# Minibinder variants against FMN-dependent NADPH-azoreductase

The target was FMN-dependent NADPH-azoreductase.

Target sequence: MSSTNDRRPTSFLVMTGSRRADSYNTKLARLAVEAVDANGASSAFASVRDFGVPDYDGDTERTDGVPPGARRFRDRLHAVDALVIASPEYNASVPGVLKNLIDWTSRLRPQPFNELQALLLSASPSMVGGNRGLWALRVPLEHLGARVYPDMFSLAAAHSQLDADGRIADETLRRRFETNIVNFMNLVEATTHYPCVKKAWVEYLGERPDPAFDRTQAETG

Starting binder sequence: MSFVEFLHAILANFRQQIDDFRARSEAFEEAAARDELGLGEEEKEREAREYEENLEQMEALYAKFQVEFAAYEKVVREEDRRRAGQ

Folding the sequences together gives this model.
Amino acid sequence: MSSTNDRRPTSFLVMTGSRRADSYNTKLARLAVEAVDANGASSAFASVRDFGVPDYDGDTERTDGVPPGARRFRDRLHAVDALVIASPEYNASVPGVLKNLIDWTSRLRPQPFNELQALLLSASPSMVGGNRGLWALRVPLEHLGARVYPDMFSLAAAHSQLDADGRIADETLRRRFETNIVNFMNLVEATTHYPCVKKAWVEYLGERPDPAFDRTQAETG
Amino acid sequence: MSFVEFLHAILANFRQQIDDFRARSEAFEEAAARDELGLGEEEKEREAREYEENLEQMEALYAKFQVEFAAYEKVVREEDRRRAGQ
Repeated sequence: MSSTNDRRPTSFLVMTGSRRADSYNTKLARLAVEAVDANGASSAFASVRDFGVPDYDGDTERTDGVPPGARRFRDRLHAVDALVIASPEYNASVPGVLKNLIDWTSRLRPQPFNELQALLLSASPSMVGGNRGLWALRVPLEHLGARVYPDMFSLAAAHSQLDADGRIADETLRRRFETNIVNFMNLVEATTHYPCVKKAWVEYLGERPDPAFDRTQAETG
Repeated sequence: MSFVEFLHAILANFRQQIDDFRARSEAFEEAAARDELGLGEEEKEREAREYEENLEQMEALYAKFQVEFAAYEKVVREEDRRRAGQ
């Protein structure tokens, strides 16, 4: 008989946008993994470095096709219900390596980011915690049809807020981080298992998918 | 909890995050005024502008979702009215 125990657990890909294992954003991504696992879902961890691709170039795509790194990323996205990214902020924006991976992956069909649910996190030693970088990252993802959770999380003063074990030192802030993850997980659960919620979140509230917006811009240019 | 109520909870949590960020900005200004941070005047002004700019971005995003969620609520109410009129 149906109960919450009879449903498959929702699954999450948690990715750091940093290549460095000791970065604040890699530590934050690991905390997100712990929060997901502790709250009854399954997680997989990845780094942007796992999906090496050359710089995006339309001539390269025409000659060589979409590189294996982008196909691996698409496959990882397809295997889960949602993506969580902990991204550094470089120059008030998205790291080049992460944007480049998004650019290549967006060339695949069907569009891998369409209807993808995403939560964006950032940690930085700055007093603003990478907030501008998250705003910049939201734009291409939403353009490609991803549904980015509104309540993004920015961890300010990461050098003092992340202790030696990589945990958030302040209890109130730690609780807010965990609540933010759980609330996102609840949305993912609802959209995964209730079609009416998926229609509301995907079709009405998300950026409308545009079949005419496709990966042919490189073909015409 | 209805999906509309869930959307309101998202906004409430985001408002709380904005309020906490503002409180951090105020604490910075107090500490800077007491010269507890070891910052020059240019650094104090730069950090204050950083807080203000980020608060403006957060308020703009909040307002965007506020409008979008209200429009969705209207759609839900209109759909309920249409079904009740059948």

All structures and outcomes described here were computational predictions of the binding interface, not measurements.

## The target's M127–R132 segment and its surroundings

The first variant combined E50H and N54E in binder helix 2 and ranked far below the starting design. E50 had formed a salt bridge with target R132, while N54 had rested against target V128 and hydrogen-bonded to N131. The variant could not be placed reliably on the target. Disruption of these polar contacts was a plausible cause, although the two mutations could not be judged separately.

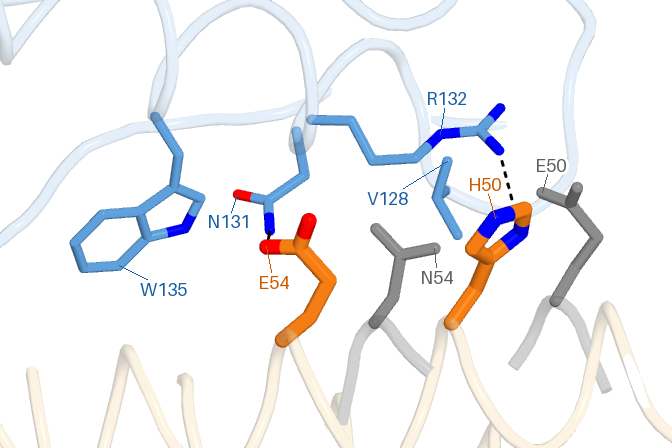
E50H and N54E near target V128, N131, R132 and W135, with old side chains in gray, new ones in orange and target residues in blue. In every panel, a dashed line is a polar contact in that particular model; a bond that most other predictions lack is treated as absent in the text.

F14Y and F28L, both in helix 1, greatly reduced predicted binding. F14 had only grazed target P150 and D151, and F28 had made similarly light contact with target M127. No dependable binding position emerged for the variant, and such marginal starting contacts did not explain so large a loss.

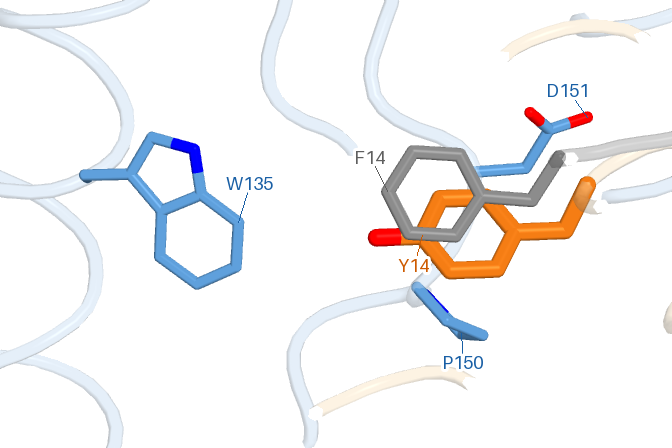
F14Y beside target W135, P150 and D151.

The variant carrying F21L and F28G scored below the starting design. F21 had packed against target V128, and neither new residue held a consistent target contact. Binder A33 gained contact with target M127, and binder M58 with target W135, but these apparently did not make up for the loss of aromatic bulk beside the M127–V128 loop. Glycine may also have loosened the helix.

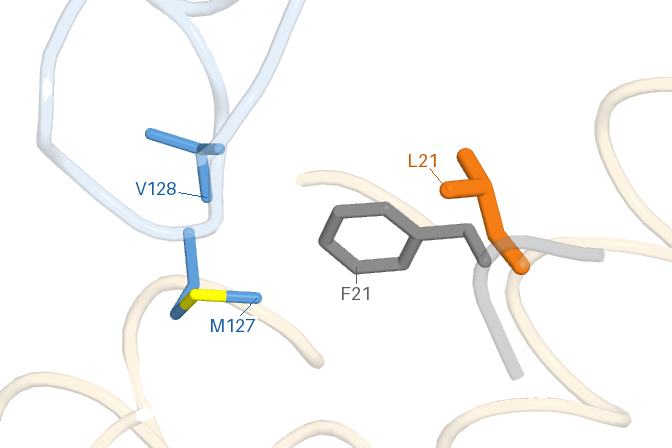
F21L next to target M127 and V128.

E47I, in helix 2, greatly improved predicted binding and became the current lead. The glutamate had brushed target M127, and the isoleucine lay in light contact with both M127 and V128. Nearby, binder E50 gained packing against target V128 and R132, and binder N54 against target W135, while binder L61 eased away from W135. Replacing a charge beside a nonpolar loop may have helped the helix settle, since the direct contacts of I47 seemed too slight to explain the gain.

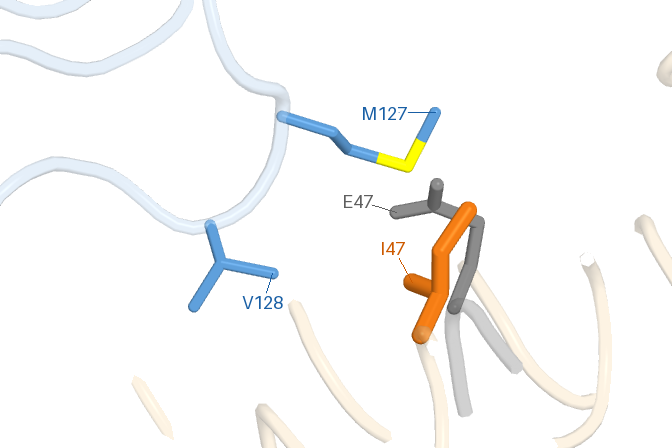
E47I alongside target M127 and V128.

Adding F21Q and E50W gave a variant that ranked far lower than the current lead. Q21 lost the phenylalanine's packing against target V128. W50 lay against target V128, N131 and R132, but could not replace the glutamate's salt bridge to R132. The binder also shifted, taking F3 off target A200 and W201, and L7 off W201. Either mutation could have prompted this movement.

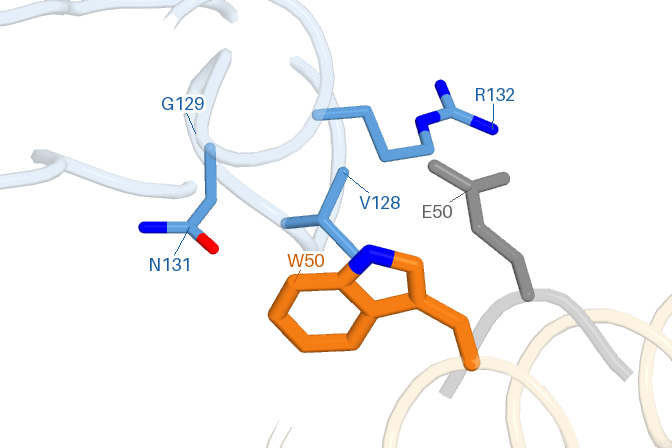
E50W among target V128, G129, N131 and R132.

## The central surface at P150 and the M127 loop

On its own, F14H reduced predicted binding. Like the phenylalanine, the histidine only skimmed target P150 and D151. Elsewhere, binder N54 and M58 lost their packing against target W135, while binder L61 regained it and binder E53 formed a salt bridge with target R132. The direct contacts offered no explanation, though a smaller, more polar ring may have altered how the binder's helices sat together.

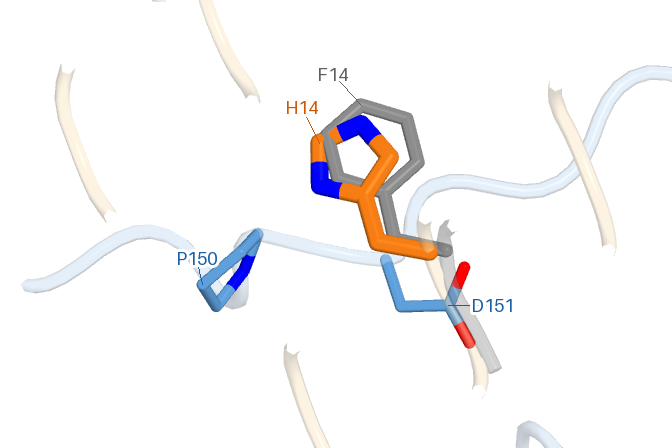
F14H with target P150 and D151.

R24L together with Y51I scored far below the current lead. R24 had hydrogen-bonded to the backbone of target M127 and V128, and Y51 had bonded to the M127 backbone while packing against V128. Both replacements made nonpolar contact with M127, and binder E50 lost its packing against target V128 and R132. Despite its hydrophobic side chains, the loop appeared to favor partners that could also satisfy its backbone.

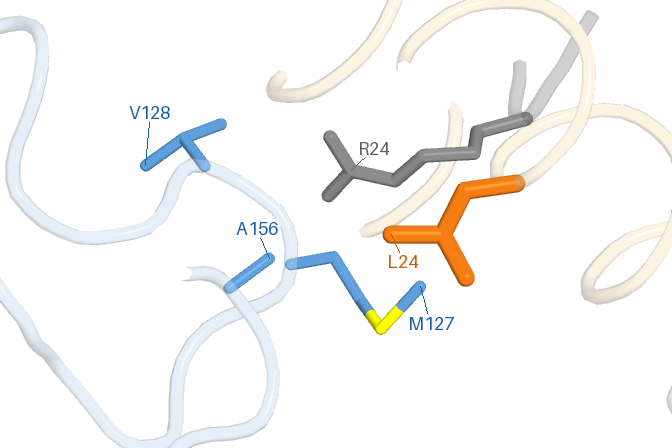
R24L near target M127, V128 and A156.

Predicted binding was sharply reduced by the pair F28L and L61F. In the current lead, F28 rested on target M127, and L61 lightly touched target W135, R138, P150 and M152. The variant's placement was too uncertain to assign contacts. Lost coverage of M127, crowding by the larger ring at position 61, or both could have been responsible.

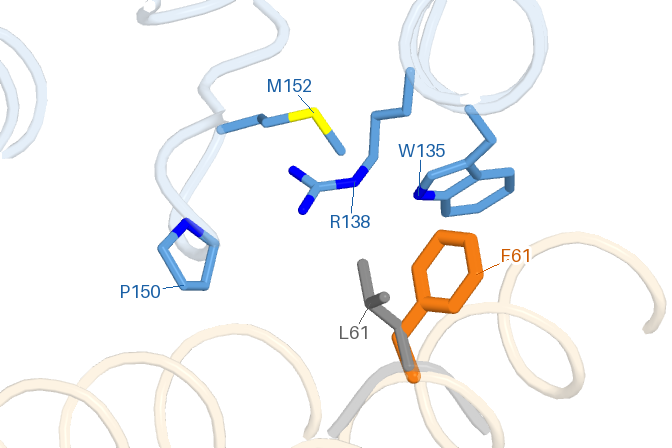
L61F, with the variant laid onto the earlier design's pose, near target W135, R138, P150 and M152.

A variant with E50D and Y51A ranked far lower than the current lead. The shorter D50 kept the salt bridge to target R132 but no longer packed against V128 or R132. A51 lost the tyrosine's hydrogen bond and scarcely reached the loop. Binder R24 also lost its bond to the target M127 backbone, and binder N54 and M58 came away from target W135. Preserving the charge pair was evidently not enough when both side chains were shortened.

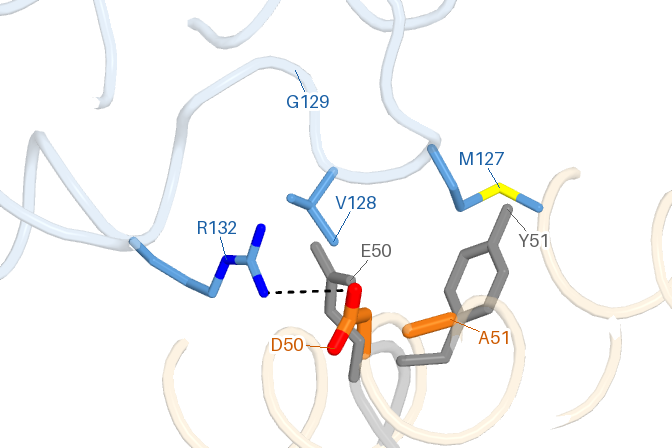
E50D and Y51A beside target M127, V128, G129 and R132.

The single mutation L61V scored below the current lead. The valine packed against target W135, which the leucine had only brushed. Binder F14 gained packing with target P150 and binder K64 a salt bridge with target E142, but binder F65 came off target R138. These mixed changes did not clearly explain the result; valine's weaker tendency to form helices may have contributed.

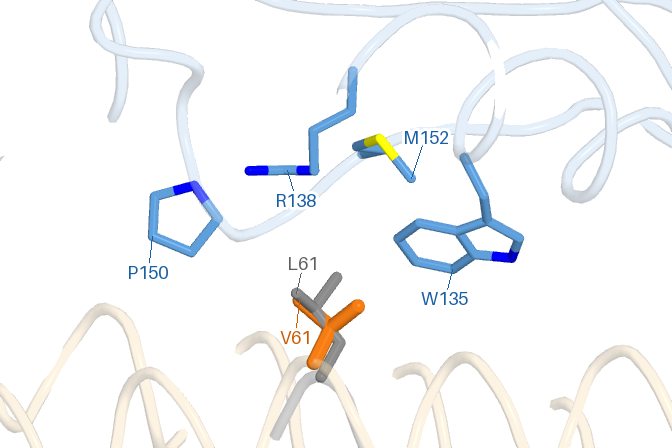
L61V among target W135, R138, P150 and M152.

F28V alone greatly reduced predicted binding. Whereas the phenylalanine had lain against target M127, the valine hardly reached it. Binder L37 and I47 moved onto M127, but binder F21 lost its packing with target V128, and binder N54 lost its contacts with target N131 and W135. A large ring at position 28 therefore seemed to support this whole region, consistent with the lower ranks of the paired variants containing F28L or F28G.

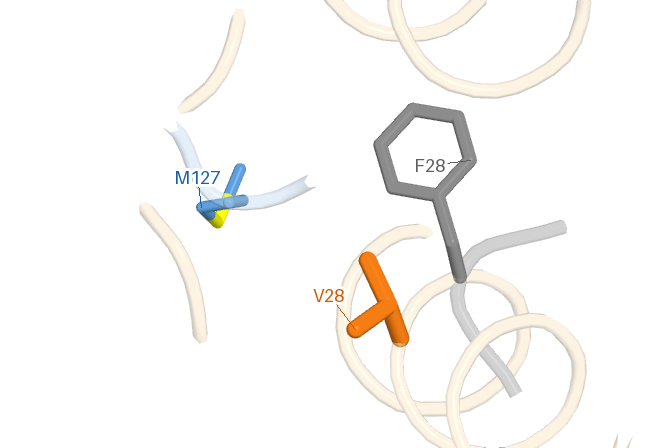
F28V next to target M127.

## The L187–L205 patch and the polar contacts of helix 1

With F3D and F14K, the design ranked far below the current lead. F3 had occupied a hydrophobic patch formed by target L187, V197, A200 and W201, while F14 had sat at the edge of target P150 and D151. The variant had no reliable docking position. Burying an aspartate in that patch would be expected to be costly, but the lysine may also have contributed, given the earlier result for F14H.

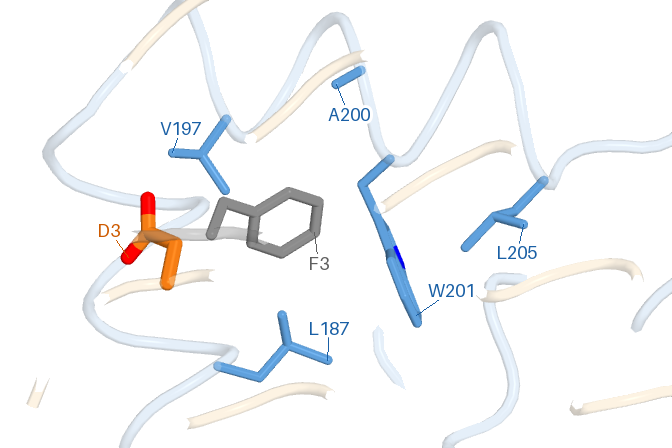
F3D with target L187, V197, A200, W201 and L205.

Q17T and A71I together improved predicted binding, and this variant, which retained E47I, became the current lead. Q17 had hydrogen-bonded to target D151 and the M152 backbone, whereas T17 bonded to D151 and R176. I71 packed against target Y204, which the alanine had scarcely reached. The binder shifted, with F3 exchanging target A200 and W201 for A190 and Y194, and binder I10 replacing F6 against target L187. The new polar link and the added nonpolar surface may both have helped, but neither mutation was tested alone.

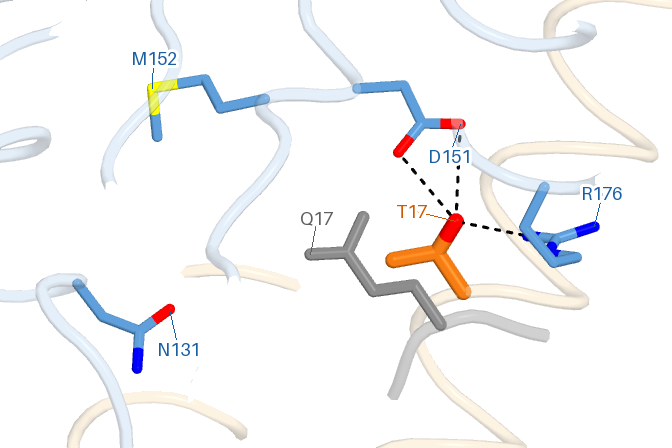
Q17T near target N131, D151, M152 and R176.

R24K left predicted binding essentially unchanged and was not carried forward. The arginine's hydrogen bonds to the backbone of target M127 and V128 gave way to glancing contacts with M127 and A156, while binder I47 gained packing against M127. Those bonds thus appeared dispensable in this setting, which cautioned against attributing the R24L and Y51I result to position 24 alone.

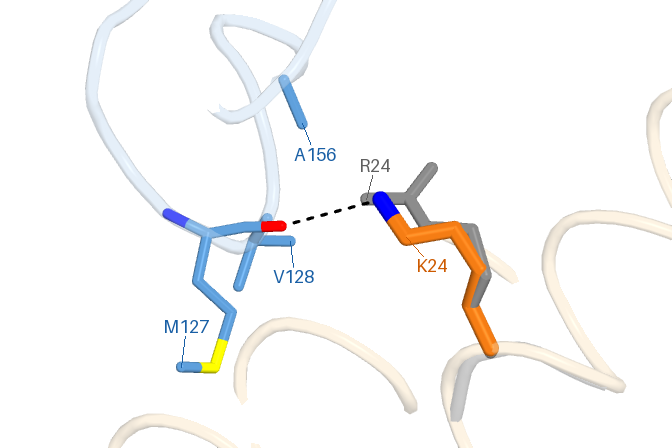
R24K beside target M127, V128 and A156.

T17S ranked about level with the current lead, which was retained. Serine kept the threonine's hydrogen bonds to target D151 and R176, suggesting that the hydroxyl group sufficed and the extra methyl group added little.

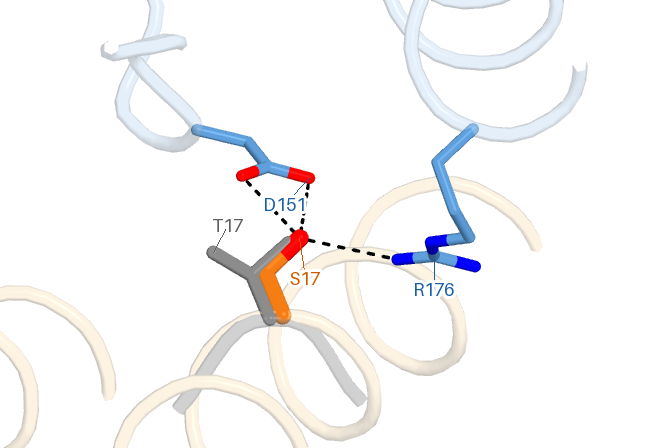
T17S with target D151 and R176.

## The interface as a whole

The best design carried E47I, Q17T and A71I. It ranked far above the starting design, and its interface was predicted with confidence.

Final binder sequence: MSFVEFLHAILANFRQTIDDFRARSEAFEEAAARDELGLGEEEKERIAREYEENLEQMEALYAKFQVEFAIYEKVVREEDRRRAGQ

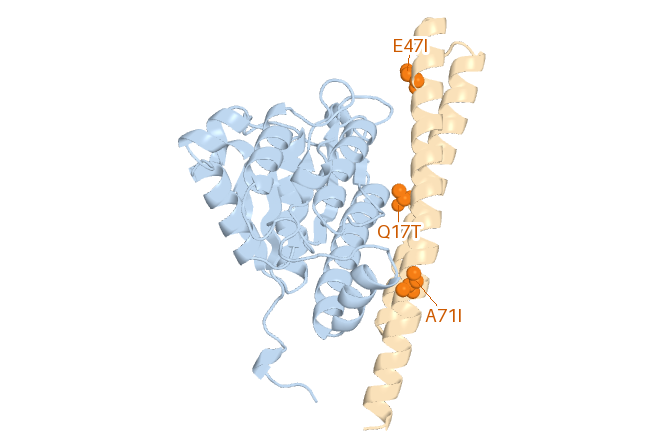
The final complex, with the target in pale blue, the binder in pale orange and side chains that differ from the start as orange spheres.

Around the target's M127–V128 loop, the predictions favored large nonpolar side chains on the binder, most clearly phenylalanine over valine at position 28 and isoleucine over glutamate at 47. Paired mutations also supported keeping aromatic F21 and Y51 against target V128, a glutamate at 50 to reach and pair with target R132, and a neutral, polar N54 beside target N131 and W135, although their individual contributions remained unresolved. Position 24 accepted either arginine or lysine.

Near target P150 and W135, the predictions preferred phenylalanine at binder position 14 and leucine at 61. A small hydroxyl side chain at 17, either threonine or serine, suited target D151 and R176. The target's L187–L205 patch was covered in the best model by hydrophobic binder residues including F3, I10, I71 and Y72.

The predictions disfavored variants that shrank the aromatic residues around the loop, removed or shortened the acid facing R132, or put charges at positions 3 and 14 together. Light contact with the target did not make a position safe to change: single mutations at 14 and 61 each reduced predicted binding, while one at 47 greatly improved it.